User: Which surface of heterodisulfide reductase subunit B from Aquifex aeolicus does this minibinder cover?

Target: MAHKSKSPYLMYPEKEPFPILNKHSHYDHLFEEMYELEEKGEILVFRITEEYRPKYVYTRTGRIKVIPTNKLWHHKSCGQCGNIPGYPASIFWFMNKFGLDYLNEPHQTSCTAWNYHGSGTSNPVALAAVWLRNMHQAWKTGYYPLIHCGTSFGSYKETREQLIFNKELREAVKPILKKLGRLTEDGRIVIPQEIVHYSEWVHAMRDGNSRPLRKRKESPKE

Starting binder: MSEERLRRLVERVKSIMRKEAADDPNAKVKAEVYEDEDGRPVLVAVIIYSNGRRRVFYFLLPPD

Predicted starting complex, target first:
Amino acid sequence: MAHKSKSPYLMYPEKEPFPILNKHSHYDHLFEEMYELEEKGEILVFRITEEYRPKYVYTRTGRIKVIPTNKLWHHKSCGQCGNIPGYPASIFWFMNKFGLDYLNEPHQTSCTAWNYHGSGTSNPVALAAVWLRNMHQAWKTGYYPLIHCGTSFGSYKETREQLIFNKELREAVKPILKKLGRLTEDGRIVIPQEIVHYSEWVHAMRDGNSRPLRKRKESPKE
Amino acid sequence: MSEERLRRLVERVKSIMRKEAADDPNAKVKAEVYEDEDGRPVLVAVIIYSNGRRRVFYFLLPPD
């Protein structure tokens, strides 16, 4: 049977691309831009400090990634991953076994189903608002977000990149977050320094480096 | 990463850290490039509060 449907749930206008999401980011400048926004007071960076007992690992591209290993806010992600009771429970059992401090915090929302939004049907402002709402909630608890779902992890990384490089998106989301009480007292959105997946946490716990770093040898003055 | 690009990042990090330590006007802020065993750089910032407490922060750098 041939089925022709016009989904009423399409998020993208047929006549216009969503210009907020069509801009290419300069990913290799992500941290520079993030630090500039932080310095200007446009964002609050939820930073990994020593209280999270950080270790460092390397990405596929060879950069250092700082991974919090303790005092973690477990994000249960979407209904599929969060509703499989063995998955969150096994993570909590593992954390309890090692005497780790973590928060199974009930005031989080779903990340919204990535597969649904990944089909190109999501409002990018609404998507960003939901993810920022969750990051703000984690920040309020003081526990650093740890994400167990790969789809949520990918979505948060992309959303952070878009928020850093797209001022229009940042400005569009702020009125929504203000109504939700999810801006800082001085009106900033909360951006985590790193988006951390459970597998990265396991890697850091097993093989992460906590050895003292050495000062780089001074270059000749020019 | 060019030396000028790195120098700008260091100054920005110092500015961020001074704001983090704003409640203690006598706090000292340092930011320097450190390396791991393989020579990979990371920017390390330290706040030394007037009471002697130290807080260490890692600022990620883009790859070379």

Expert: It covers an acidic helix around target Y35, a hydrophobic strand patch at target Y58, I64 and V66, and a basic loop from target R211 to R216. The binder's helix meets the first, its second and third strands reach the patch, and its first strand pairs with the loop. All structures and binding effects here are computed, with nothing measured experimentally.

User: What does R40→N do?

Expert: Binder R40, on the second strand, lies against target Y58 and I64 and hydrogen-bonds to the G62 backbone. Predicted binding is improved, making this mutant the baseline. Asparagine keeps only the I64 contact, while target R211 trades binder E37 for D36 and D38 as salt-bridge partners. Removing a positive charge near R211 may help.

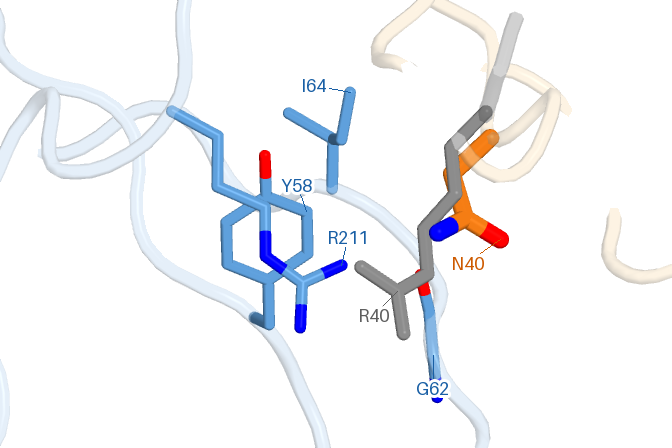
R40→N, with the old side chain gray, the new one orange, and target Y58, G62, I64 and R211 blue. The close-ups each come from a single predicted structure, whose polar contacts are dashed; only those that persist from model to model count as bonds in the text.

User: And E35→W + R55→N?

Expert: Binder E35 pairs its backbone with target R214 and salt-bridges R216; binder R55 only grazes target E50. Predicted binding is greatly reduced. No reliable bound arrangement emerges, so contacts cannot explain why.

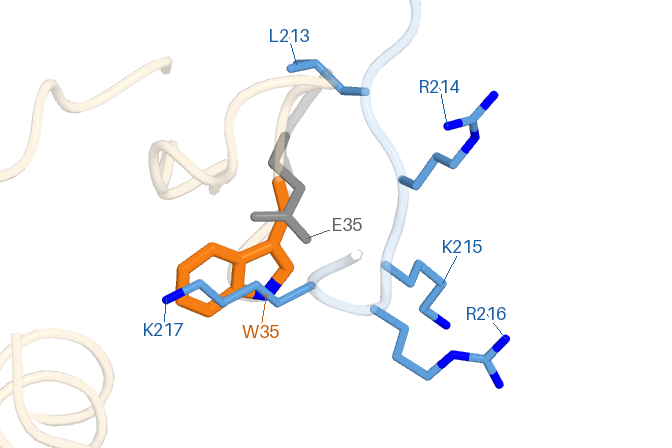
E35→W beside target R214, K215 and R216.

User: What about D38→E + L60→P?

Expert: Both sit in loops. Binder D38 salt-bridges target R211, while L60 touches target F31, V66, Q193 and E194 and bonds through its backbone to Y35. The pair is predicted to be beneficial and joins the baseline. Glutamate keeps the bridge; proline keeps F31, Q193 and the Y35 bond. Proline may stiffen its loop, though its contribution is not isolated here.

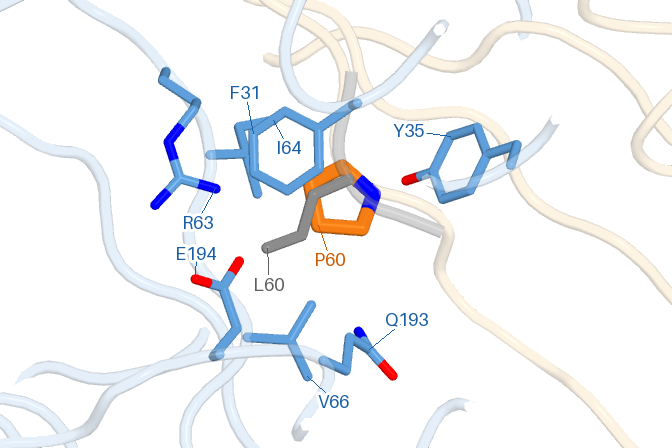
L60→P among target F31, Y35, V66 and Q193.

User: How does E38→D + P60→Q fare?

Expert: Binder E38 pairs with target R211, and P60 meets target F31, Y35 and Q193. Predicted binding is reduced. Aspartate retains the bridge and glutamine adds a hydrogen bond to target E194, which perhaps cannot repay the loss of proline's rigidity.

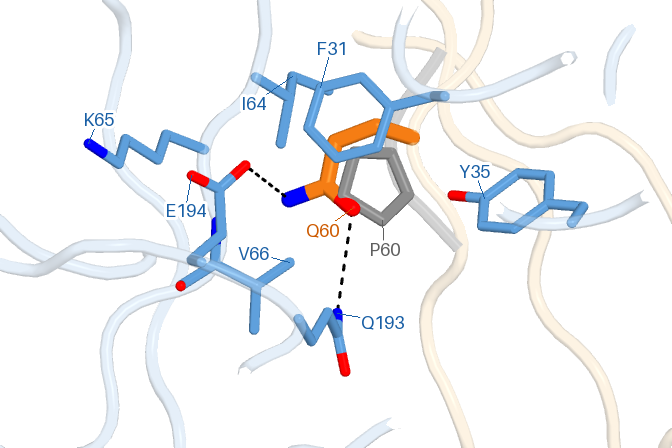
P60→Q near target F31, Y35, Q193 and E194.

User: And E32→K + F57→W?

Expert: Binder E32, on the first strand, salt-bridges target K215; F57, on the third, rests on target R47 and T49. The mutant is computed to be strongly unfavorable. Tryptophan keeps the same partners, but lysine puts a positive charge beside K215, making repulsion a likely contributor.

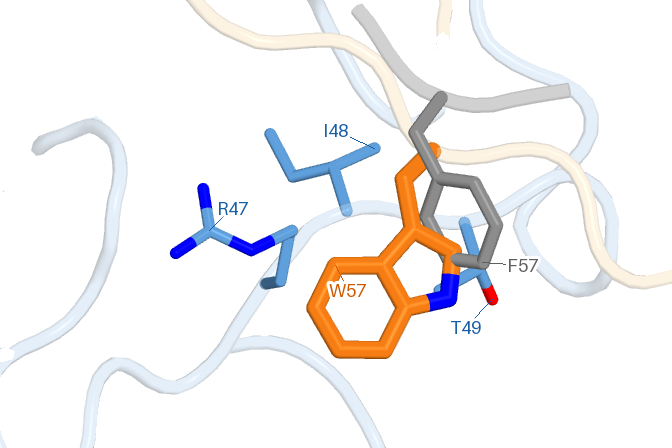
F57→W beside target R47, I48 and T49.

User: What happens with N40→Q + Y58→V?

Expert: In the baseline, binder N40 touches target G62 and I64; binder Y58 touches target V66 and bonds through its backbone to Q193. Predicted binding is improved, and both substitutions carry forward. Glutamine reaches target Y58 and I64, and valine adds target Y56. Binder D36 and E38 also settle against target Y58, although E38 loses its bridge. Together they may fit the hydrophobic patch more closely.

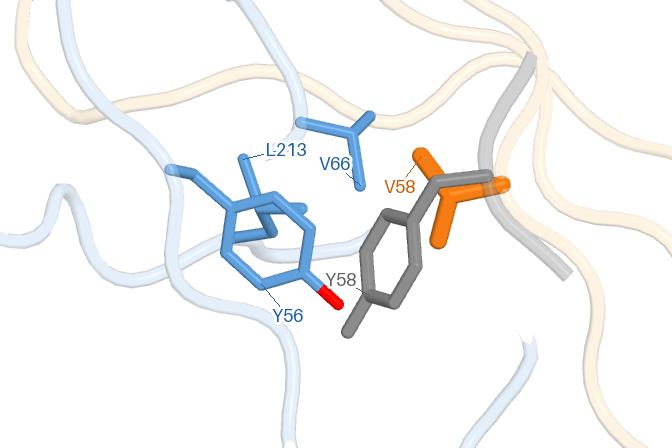
Binder Y58→V near target Y56, V66 and L213.

User: What of R5→N + E37→Y?

Expert: Binder R5, in the helix, salt-bridges target E32, and loop residue E37 does likewise with target R211. This is predicted to be highly deleterious. Asparagine offers a hydrogen bond instead, and tyrosine merely leans on R211, so lost charge pairing is the probable cost.

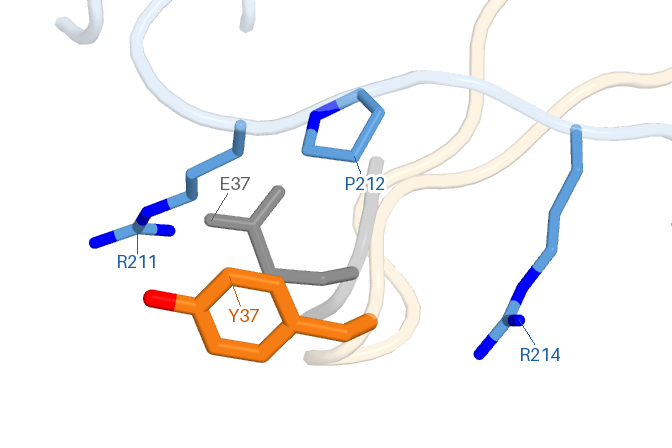
E37→Y beside target R211, P212 and R214.

User: And E32→R + Y34→F?

Expert: Binder E32 pairs with target K215, while Y34 lies along target L213, R214 and K215. The combination is computed to be unfavorable. Phenylalanine preserves those contacts. Arginine gains a bridge to target E218 and a bond to the R216 backbone, but like charge beside K215 may outweigh them.

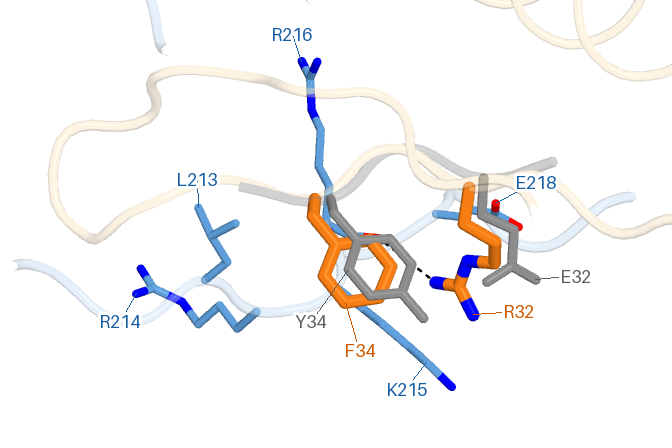
E32→R + Y34→F along target L213 to R216 and E218.

User: How about V58→Y + P60→L?

Expert: Binder V58 contacts target Y56, V66 and Q193; P60 now contacts target F31, Y35, V66 and Q193. Predicted binding is sharply reduced. Tyrosine exchanges Y56 for target T49 and P54, and leucine exchanges V66 for target E194. The backbone bonds survive, suggesting that compact side chains simply fit here better.

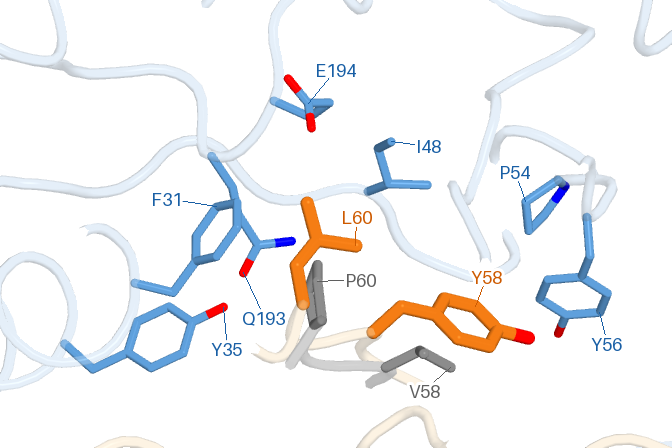
V58→Y + P60→L among target F31, Y35, P54, Y56 and Q193.

User: What does M17→Q + Q40→M do?

Expert: Binder M17, in the helix, brushes target R47, and Q40 sits against target Y58 and I64. The pair is predicted to be strongly deleterious. Q17 has no stable partner, while M40 keeps both of its contacts and adds target G62. Binder D64 loses a bridge to target R216, but the contacts do not clearly explain so large a drop.

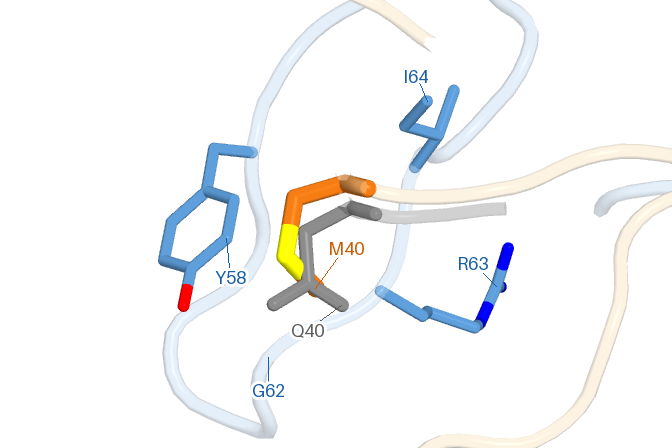
Q40→M beside target Y58, G62, R63 and I64.

User: And F59→L?

Expert: Binder F59, on the third strand, lies against target Y35 and R47. Predicted binding is greatly reduced. Leucine retains only Y35. The aromatic ring probably matters because it spans both residues and offers a flat face to the arginine.

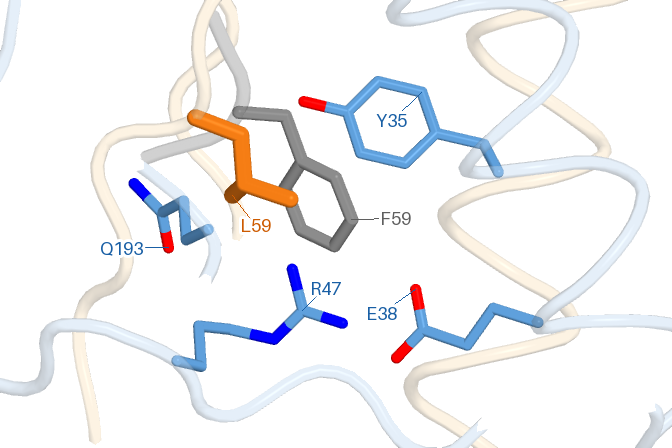
F59→L near target Y35, E38 and R47.

User: What about D36→Y + P60→L?

Expert: Binder D36, on the first strand, hydrogen-bonds to target Y58, touches I64 and salt-bridges R211; P60 sits by target F31, V66 and Q193. The result is computed to be very unfavorable. Tyrosine touches more of the target and bonds to its Y56 backbone, yet gives up both of aspartate's polar links. Leucine trades Q193 for I64. Broader contact apparently does not compensate, though either substitution could be responsible.

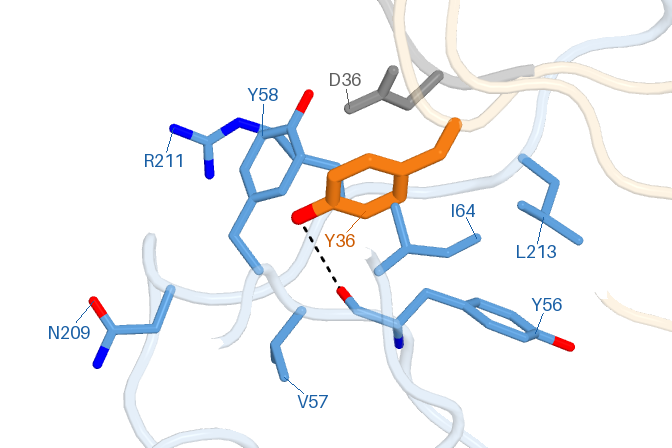
D36→Y among target Y56, Y58, I64, R211 and L213.

User: How does E35→I + Q40→R fare?

Expert: Binder E35 holds target R214 by its backbone and R216 by charge; Q40 rests on target Y58 and I64. Predicted binding is reduced. Isoleucine keeps the backbone pairing without the bridge. Arginine keeps glutamine's partners, but binder D36 loses target R211. A less negative binder plausibly suits this basic loop less well.

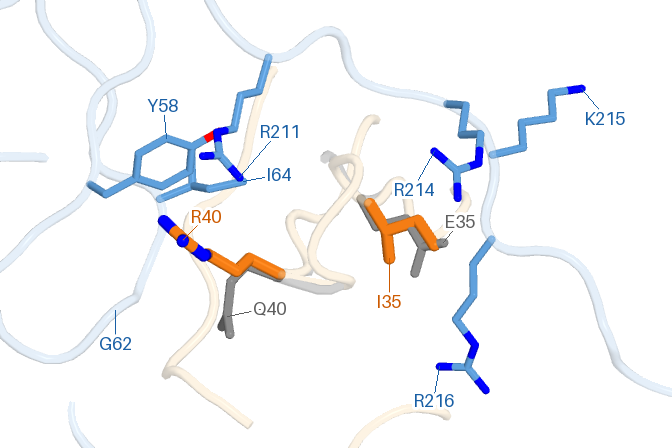
E35→I + Q40→R near target Y58, I64, R211, R214 and R216.

User: And P60→Q alone?

Expert: Binder P60 nestles against target F31, V66 and Q193, its backbone bonded to Y35. The substitution is predicted to be highly deleterious. Glutamine hydrogen-bonds to target Q193 and E194 but loses the packing against V66 and Q193. This isolates proline's advantage over glutamine, likely its rigid, nonpolar ring.

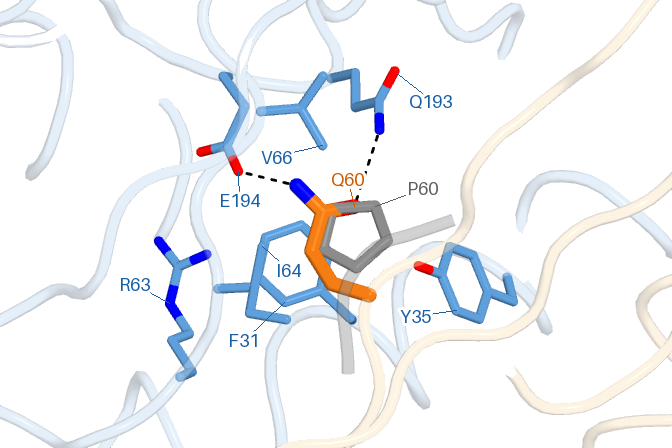
P60→Q among target F31, V66, Q193 and E194.

User: What happens with I16→V + E35→Y?

Expert: Binder I16, in the helix, touches target Y35, E38 and E39; binder E35 engages target R214 and R216. Predicted binding is much reduced. Valine no longer reaches target Y35, tyrosine forfeits the R216 bridge, and binder V33 loses its backbone bond to R216. Both helix packing and strand pairing may suffer.

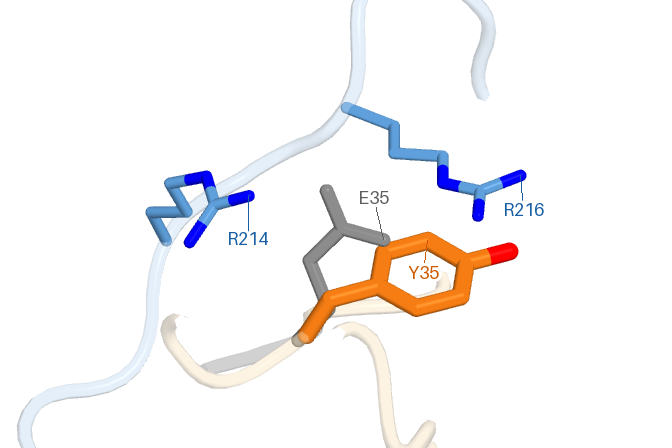
E35→Y beside target R214 and R216.

User: And V42→W + P62→Q?

Expert: Binder V42, on the second strand, contacts target I64 and L213; loop residue P62 skims target D28, F31 and R63. This mutant is computed to be strongly unfavorable. Tryptophan swaps L213 for target P212, and glutamine meets target H29 and E32. Binder Q40 loses both its partners, which suggests crowding by the large ring.

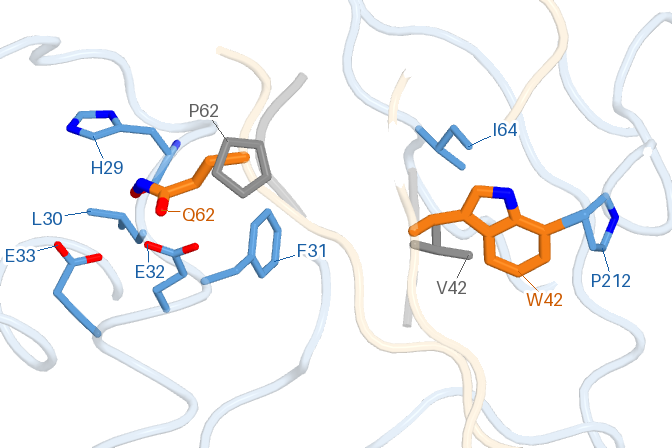
V42→W + P62→Q near target H29, E32, I64 and P212.

User: What about E37→K + L61→D?

Expert: Binder E37 salt-bridges target R211, and loop residue L61 lightly touches target F31 and R63. Predicted binding is severely reduced. Lysine likely repels R211, while aspartate, scarcely reaching target Y35, may add a cost near the acidic helix.

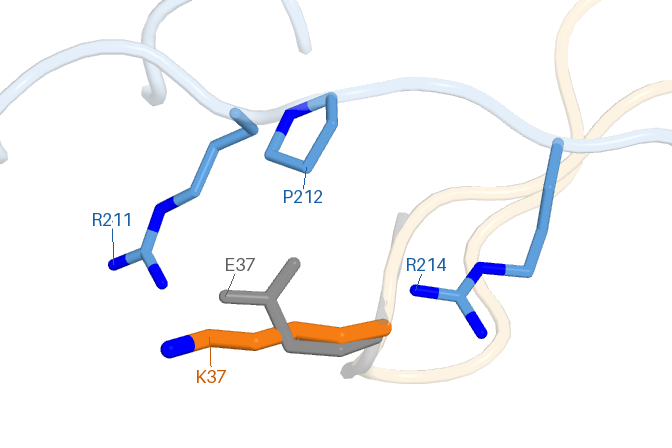
E37→K beside target R211, P212 and R214.

User: Which design comes out best, and what does this target want?

Expert: The best carries D38→E + R40→Q + Y58→V + L60→P. Its predicted binding is greatly improved over the start, and its interface is modelled with confidence.

Final binder: MSEERLRRLVERVKSIMRKEAADDPNAKVKAEVYEDEEGQPVLVAVIIYSNGRRRVFVFPLPPD

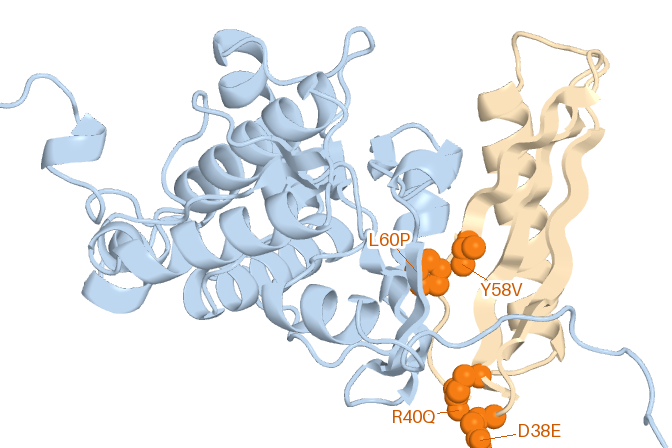
The final complex, with the target pale blue, the binder pale orange, and side chains that differ from the start as orange spheres.

The predictions favor an aromatic ring at binder position 59, against target Y35 and R47, and proline at 60, against target F31 and V66; single substitutions support both. Over the hydrophobic patch they favor a neutral amide at binder 40 and, judging from paired substitutions, compact valines at 42 and 58.

Facing the target's basic loop, they favor acidic binder residues at 32, 35, 36 and 37, with the backbones of 33 and 35 paired to it, though this evidence also comes from pairs. Binder R5 and R12 supply opposite charges to the target's acidic helix, while L9 and I16 lie against it. The predictions argue against positive charges near target R211 and K215, bulky rings at binder 35, 36 or 42, and giving up close nonpolar contact at 60 for extra hydrogen bonds.